Biochemist: What are the two sequences?

Structural biologist: The target is a DUF4219 domain-containing protein from Chlorella variabilis, possibly just one domain of it: MTTDGTSGISVERLDWNNYPAWAANMKFFLTTKKCWHMVIHTEPAANAEDRKADELALSYIGLCVKPVHQPTILRCTTSNQAWTTLQETFAAKTFARKLQLRRDLNSLKMC

The starting binder is a nanobody, numbered sequentially along its chain: QVQLVESGGGLVQPGRSLRLSCAASGYDFSGYGMAWYRQAPGKQRELVASILSDGEPLYADSVKGRFTISRDNGKNTVYLQMNSLKPEDTAVYYCNVLFRNYWGQGTQVTVSS

Predicted complex (target, then binder):
């Protein structure tokens, strides 16, 4: 978890059970570091300023992922690729688990 | 062809210091950020520190204040100064080119009494 240089903003490291909160907090954090625009940018960095922002975003994402999940992003070459890969990996599993819990609760409470 | 060669690892007592070096070749070193990762036995690699192409450093909380990453673009080399070493720092340390899947072979750091 890295919070240096950001007033009061803390991002817990990504794990299986916290993706929605992690993603929301990380987006806010990367916005305050002025590098979120590269995370959503699907084309290669066109200049040195954008390349630095992309490096910064990728570094912060890497610092905020638990080591057990580092292999998921080690081959990524842009922050957009890393973000998209994490979203595909963790959002689907978190959503599927939450959907299963809702189905279980609804079957108990079918009125 | 990209080559990264780490050196400077060793066996040291807790509280001591080591300086790792990573000599890079085969690409435009000054145009890319670099990173140090470490991997303890039975664990996954974890990011320890990165240094952006303009020299701005970032650190994992576990090493902040004890480790210093730096680069010398004239020598195509990135360094990791590791002070106040703890047994928990025991690992193979790898350097890496950010935005590229290029890794060195690693250098072993063992912190033990």
């Amino acid at each position: 978890m890295t919070t240096d240089g950001t007033s009061g903003i803390s991002v817990e490291r990504l794990d299986w059970n916290n993706y929605p909160a992690w993603a929301a907090n990380m987006k806010f954090f990367l916005t305050t570091k002025k590098c979120w625009h590269m995370v959503i940018h699907t084309e290669p960095a066109a200049n040195a300023e954008d390349r630095k922002a992309d490096e910064l975003a990728l570094s912060y994402i890497g610092l905020c992922v638990k080591p057990v999940h580092q292999p998921t992003i080690l081959r990524c070459t842009t922050s957009n690729q890393a973000w998209t890969t994490l979203q595909e990996t963790f959002a689907a599993k978190t959503f599927a688990r939450k959907l299963q819990l809702r189905r279980d609760l609804n079957s108990l409470k079918m009125c | 062809q990209v080559q990264l060669v780490e050196s400077g690892g060793g066996l040291v007592q807790p509280g001591r210091s080591l300086r790792l070096s990573c000599a890079a070749s085969g690409y435009d070193f000054s145009g890319y950020g670099m990173a140090w990762y470490r991997q303890a036995p039975g664990k996954q690699r974890e990011l320890v520190a990165s240094i952006l192409s303009d020299g701005e450093p970032l650190y994992a909380d576990s090493v902040k204040g004890r480790f210093t990453i730096s680069r010398d673009n004239g020598k195509n080399t990135v360094y990791l100064q590791m002070n106040s070493l703890k047994p928990e720092d025991t690992a193979v340390y790898y350097c890496n080119v950010l935005f590229r899947n290029y890794w060195g072979q690693g250098t072993q750091v063992t912190v033990s009494s």

Biochemist: And the site?

Structural biologist: It is mostly helical. The target presents charged R51, K52, D54 and E55, then L56, L58, S59, Y60 and L63, a patch around P67 and P71, and a loop bearing L74, R75 and T77. The structures are computed rather than measured, so every effect on binding is a prediction too.

Biochemist: What does R100->H do in the binder's CDR3?

Structural biologist: It ranks worse. The arginine only grazes target T77, and with histidine there is no reliable pose to interpret. We keep the starting design as the baseline.

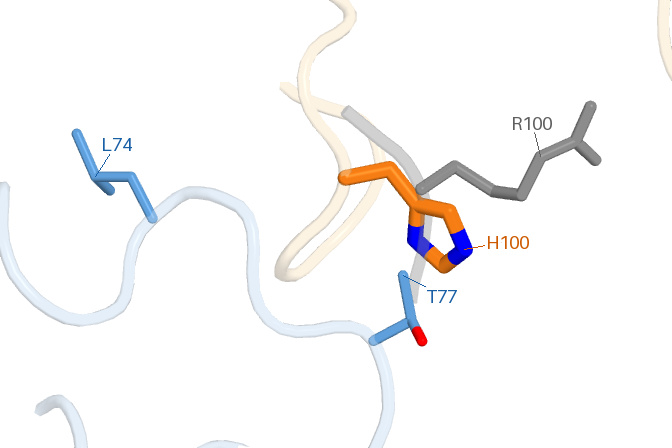
R100->H near target L74 and T77, with the old side chain gray, the new one orange and target residues blue. Dashes in these pictures mark polar contacts in a single prediction; the discussion ignores those that don't recur across predictions.

Biochemist: How about G31->S + L58->I, in CDR1 and CDR2?

Structural biologist: Predicted binding is stronger, and this mutant becomes the baseline. Serine, like glycine, just brushes target R51 and E55. Isoleucine, branched closer to the backbone, stays against target L56 and Y60 but leaves L63, while binder L98 gains contact with target E55. Neither mutation can take the credit alone.

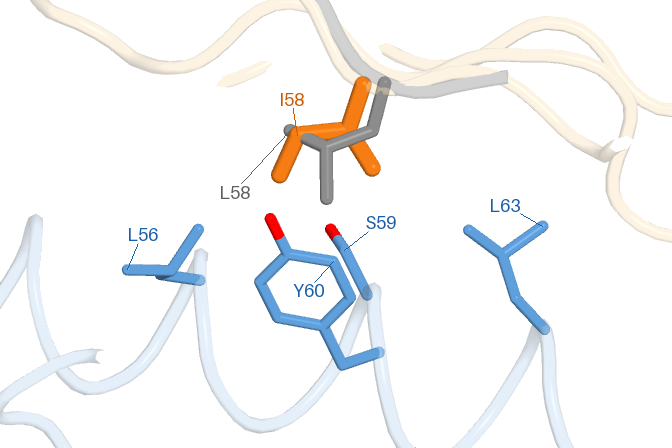
L58->I with target L56, S59, Y60 and L63.

Biochemist: And S53->T in CDR2?

Structural biologist: It is predicted to be harmless. Serine hydrogen-bonds to target E55 through its backbone and side chain, whereas threonine hardly reaches it. Those bonds may matter less than they appear to. Serine stays.

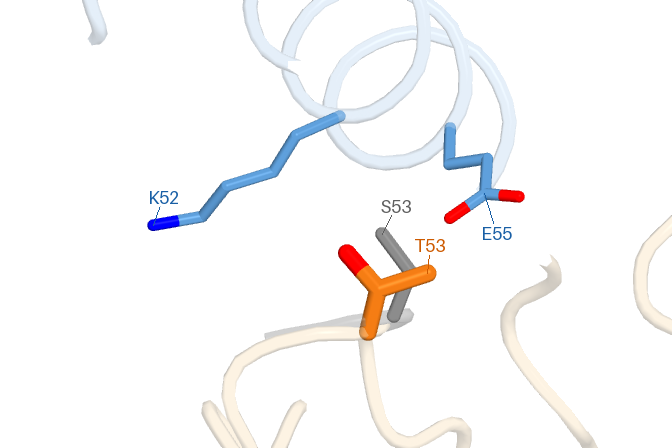
S53->T beside target K52 and E55.

Biochemist: What happens with F99->M in CDR3?

Structural biologist: It comes out far ahead in the prediction and is carried forward. Phenylalanine lies against target D54, E55, L58, T77 and T78; methionine keeps only D54, E55 and T77. A slimmer, nonaromatic chain may fit between helix and loop more comfortably, despite touching less.

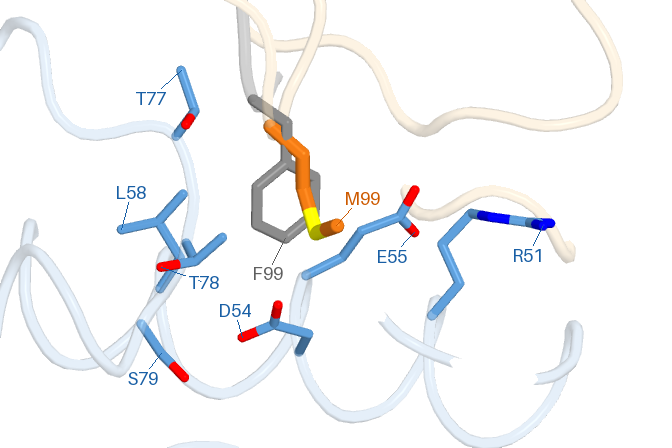
F99->M among target D54, E55, L58, T77 and T78.

Biochemist: What about S53->N + D54->Q in CDR2?

Structural biologist: That mutant ranks far worse. Binder position 53 loses its hydrogen bonds to target E55, and neutral glutamine gives up the aspartate's salt bridge to target K52. The pose shifts, and new CDR3 contacts, including a hydrogen bond to target T77's backbone, don't compensate. Since threonine at 53 is tolerated, I suspect the lost charge, but the mutations aren't separated.

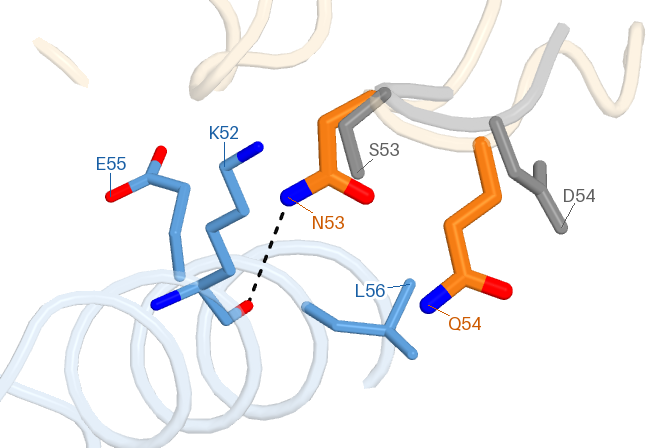
S53->N + D54->Q near target K52, E55 and L56, with the old binder laid onto the new pose.

Biochemist: How does N101->D fare in CDR3?

Structural biologist: Predicted binding is essentially unchanged, so it isn't adopted. Asparagine already rests against target R75, and aspartate adds a salt bridge. Perhaps the attraction only repays the cost of drawing the charges out of water.

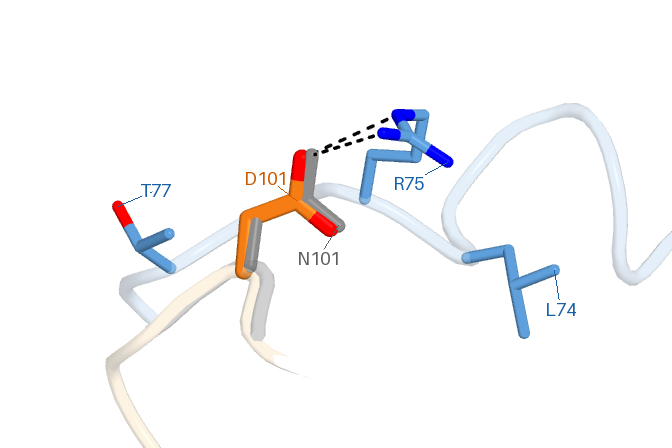
N101->D with target L74, R75 and T77.

Biochemist: And L52->N in CDR2?

Structural biologist: It ranks about level, and leucine stays. Leucine nestles against target K52, E55 and L56, while polar asparagine merely skims K52 and E55. Binder S53 also loses its hydrogen bonds to target E55, and binder E56 its salt bridge to target K52. The contacts don't explain why that costs so little.

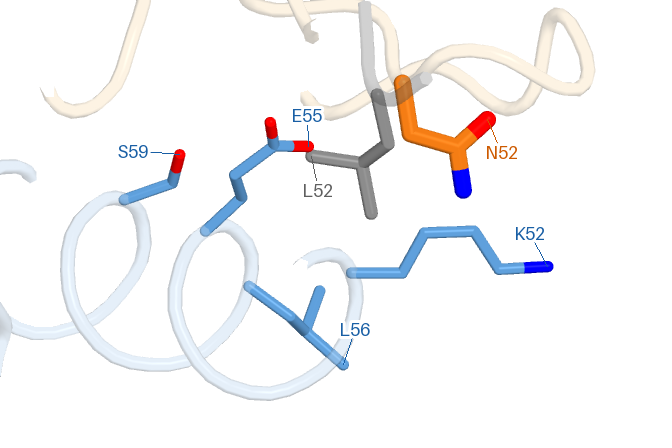
L52->N near target K52, E55 and L56.

Biochemist: What does the binder's D54->E do?

Structural biologist: Predicted binding is much weaker. Glutamate preserves the salt bridge to target K52, but binder L52 and E56 lose their packing and salt bridge, respectively, with that lysine. The extra methylene may disturb the local geometry, though L52->N loses similar contacts without penalty.

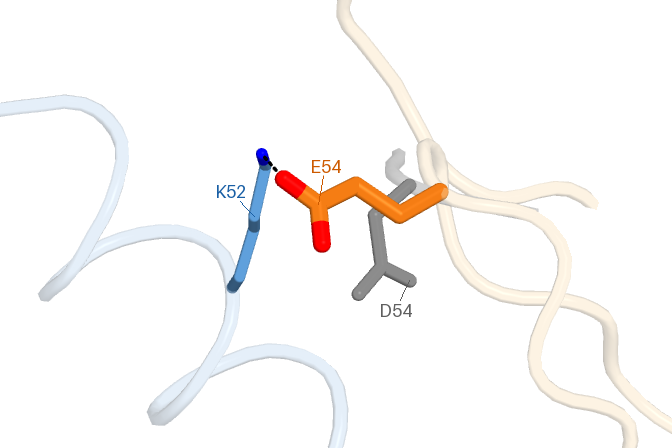
D54->E facing target K52.

Biochemist: How about S50->H in CDR2?

Structural biologist: It falls far behind in the prediction. Histidine retains serine's hydrogen bond to target S59 and presses against that residue. Binder L47 trades target S59 for a backbone hydrogen bond to Q70, and binder I58 reaches target L63, but the binder's L52 packing and E56 salt bridge at target K52 disappear. The ring may be too bulky here.

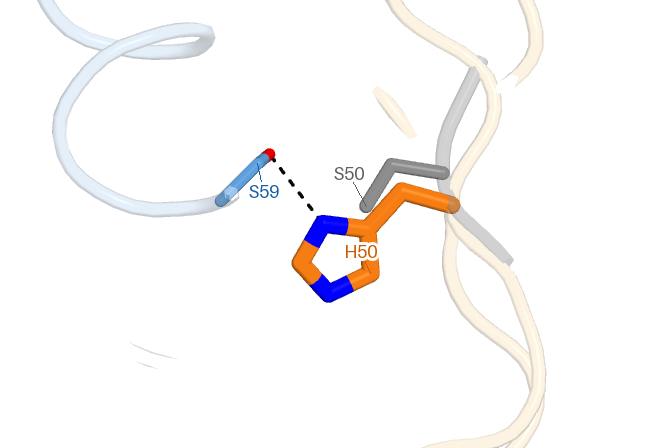
S50->H facing target S59.

Biochemist: And S50->R?

Structural biologist: It ranks far worse. Where serine bonds to target S59, the long, charged arginine yields no dependable pose, so crowding is only a guess.

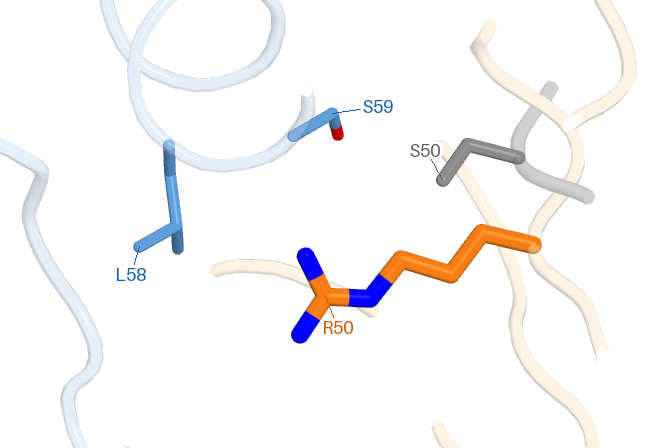
S50->R near target L58 and S59.

Biochemist: What about S50->A?

Structural biologist: This is predicted to be very harmful. Alanine removes just the hydroxyl, leaving faint contact with target S59 and no hydrogen bond. Taken with histidine, that suggests the position needs both small size and a hydrogen-bonding group.

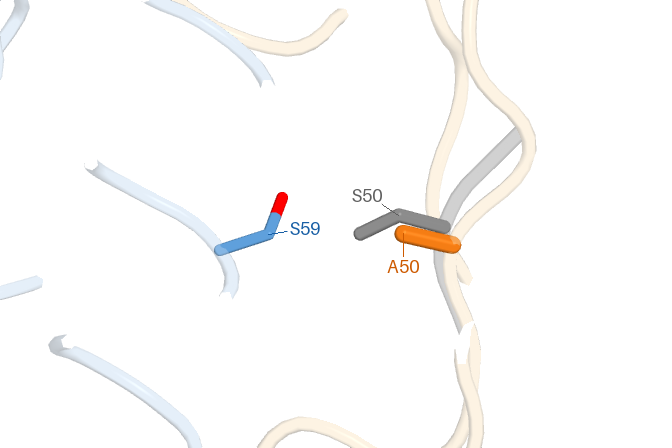
S50->A opposite target S59.

Biochemist: What comes of R100->N + N101->D in CDR3?

Structural biologist: The mutant comes out even in the prediction, and the baseline stands. Asparagine grazes target T77 as arginine does, aspartate again forms a salt bridge with target R75, and binder M99 picks up target L58. Arginine at 100 seems dispensable, at least beside this aspartate.

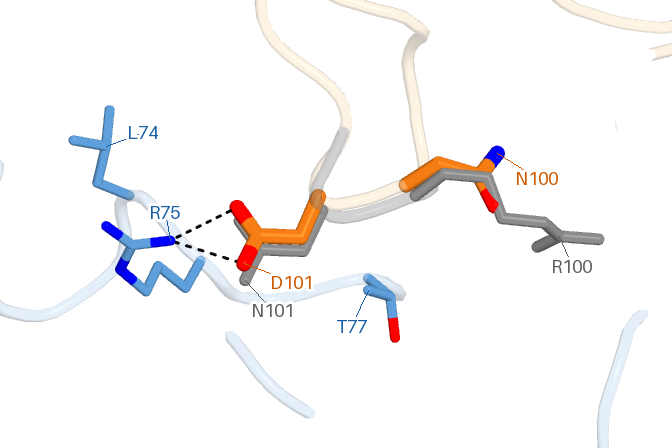
R100->N + N101->D with target L74, R75 and T77.

Biochemist: And S50->F + E56->K in CDR2?

Structural biologist: Predicted binding is far weaker. Phenylalanine leans on target S59 and L63 but cannot supply serine's hydrogen bond. Lysine reverses the charge at binder 56, exchanging the salt bridge to target K52 for contact with target L56. Binder Q44, L47 and L52 also lose contacts. The other substitutions at 50 suggest phenylalanine could be enough, leaving lysine's share unknown.

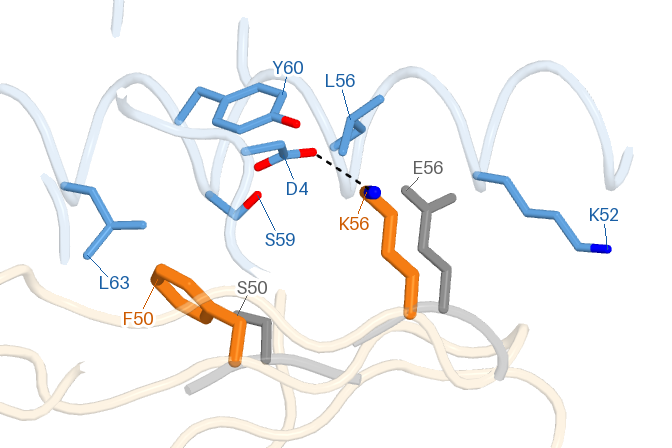
S50->F + E56->K near target K52, L56, S59 and L63.

Biochemist: How does M99->L do in CDR3?

Structural biologist: It is predicted to be helpful and joins the baseline. Leucine keeps methionine's contacts with target D54 and E55 and swaps T77 for R51. Its compact, branched shape may sit better against the carbon portions of those charged side chains.

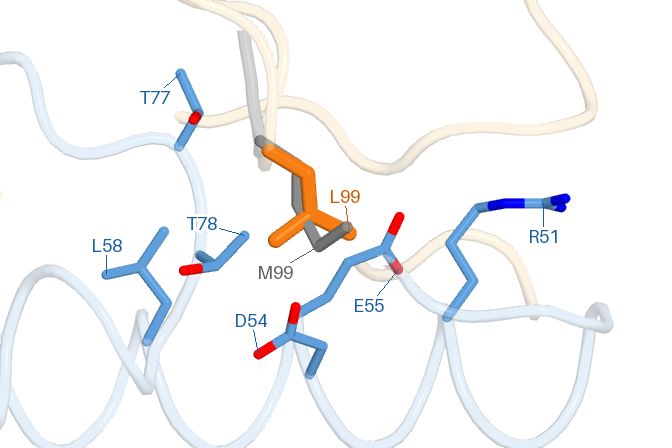
M99->L among target R51, D54, E55 and T77.

Biochemist: What about Y59->W + L99->N, in CDR2 and CDR3?

Structural biologist: That ranks far worse. Tryptophan, like tyrosine, only skims target L63, and also brushes T6. Asparagine replaces leucine's packing with hydrogen bonds to target D54 and the T77 backbone. Binder Q44 loses target V68, and binder N101 loses target R75. Polar bonds may be a poor substitute for nonpolar contact at 99, but tryptophan could contribute too.

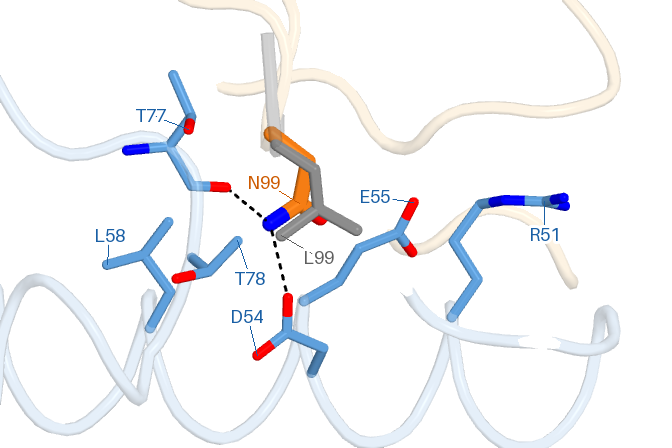
L99->N with target R51, D54, E55 and T77.

Biochemist: And I58->Y in CDR2?

Structural biologist: It comes out far behind in the prediction. Tyrosine meets target L56 and Y60 just as isoleucine does. However, binder Q44 loses target P67 and V68, and binder L47 moves from target S59 to G62. The larger ring may unseat the neighboring framework.

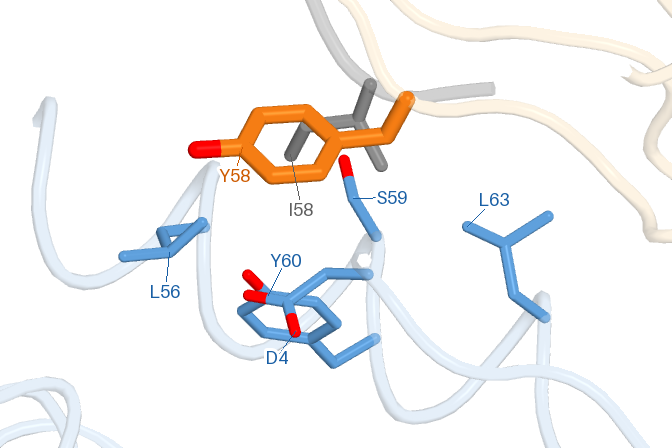
I58->Y with target L56, S59, Y60 and L63.

Biochemist: What does Y32->W + N101->I do, in CDR1 and CDR3?

Structural biologist: Predicted binding is weaker. Tryptophan keeps tyrosine's contact with target R51, and isoleucine keeps asparagine's with target R75, while binder L99 slips from target R51 toward L58 and T77. Either the bigger ring or a greasy residue beside the arginine could be responsible.

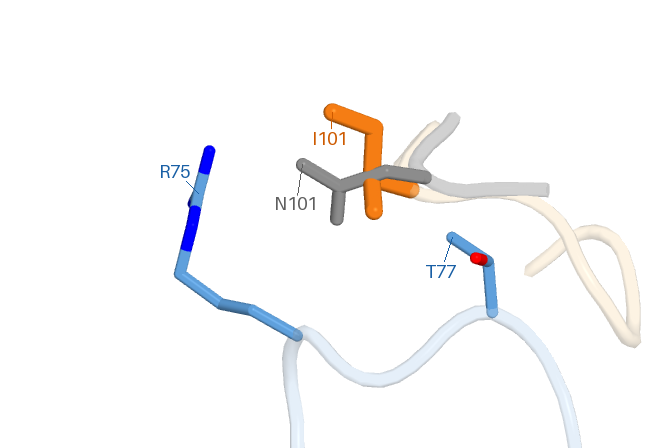
N101->I beside target R75 and T77.

Biochemist: How about L99->G?

Structural biologist: It is predicted to be harmful. Leucine's packing against target R51, D54 and E55 vanishes, and glycine makes only glancing contact with target L58, C76 and T77. It probably leaves a gap and loosens the loop.

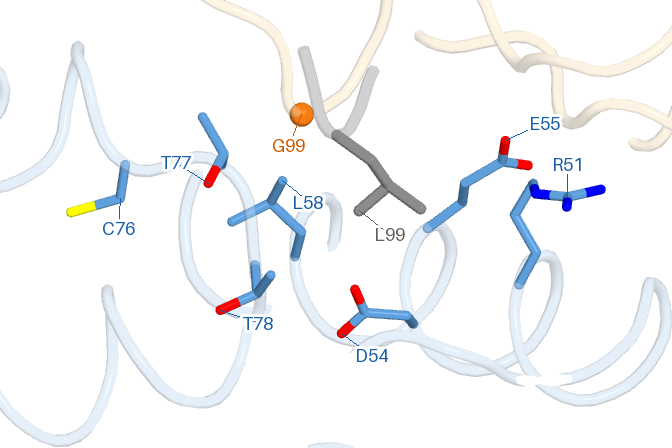
L99->G among target R51, D54, E55, L58, C76 and T77.

Biochemist: And the binder's D54->E on the current baseline?

Structural biologist: It ranks worse. The salt bridge to target K52 survives again, but binder E56 loses that lysine and binder S53 its side-chain hydrogen bond to target E55. Both backgrounds suggest that the acid's length matters.

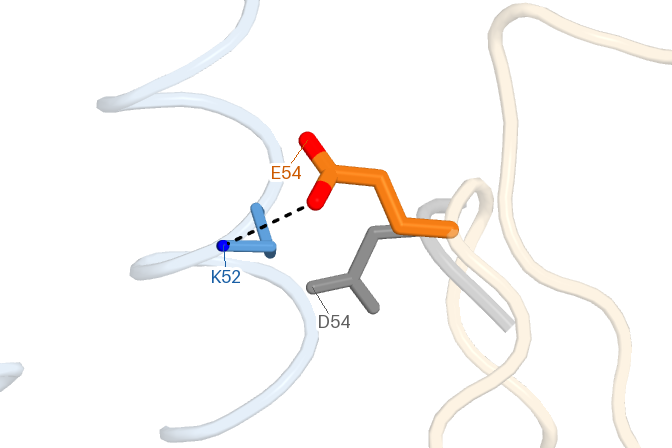
D54->E beside target K52.

Biochemist: Which design is best overall?

Structural biologist: The one carrying G31->S + L58->I + F99->L, with leucine reached by way of methionine: QVQLVESGGGLVQPGRSLRLSCAASGYDFSSYGMAWYRQAPGKQRELVASILSDGEPIYADSVKGRFTISRDNGKNTVYLQMNSLKPEDTAVYYCNVLLRNYWGQGTQVTVSS

It ranks far better than the start, and its predicted interface is confident. There, binder S31 makes a backbone hydrogen bond to target R51.

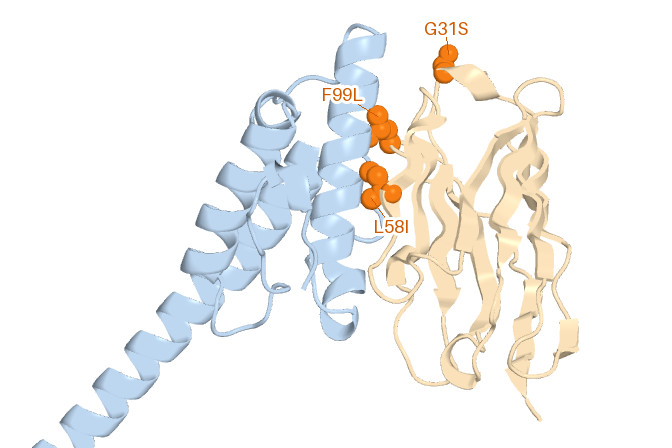
The final complex, with the target pale blue, the binder pale orange and side chains that differ from the start as orange spheres.

Biochemist: So what does this target want from a binder?

Structural biologist: The predictions favor a medium-sized, nonaromatic hydrophobic residue at binder 99, with leucine the best tried, against target R51, D54 and E55. They favor serine at binder 50, bonding to target S59; the short acid aspartate at binder 54, facing target K52; and a compact aliphatic residue such as isoleucine at binder 58, against target L56 and Y60. Framework residues Y37, Q44, R45, L47 and W103 complete the modeled interface, though none is varied here.

Binder 52, 53 and 101 tolerate some change, and a salt bridge to target R75 brings no clear gain. The predictions argue against enlarging 50 or removing its hydroxyl, lengthening 54, tyrosine at 58, phenylalanine or glycine at 99, and histidine at 100. On this surface, they favor side chains that fit over side chains that simply add contacts.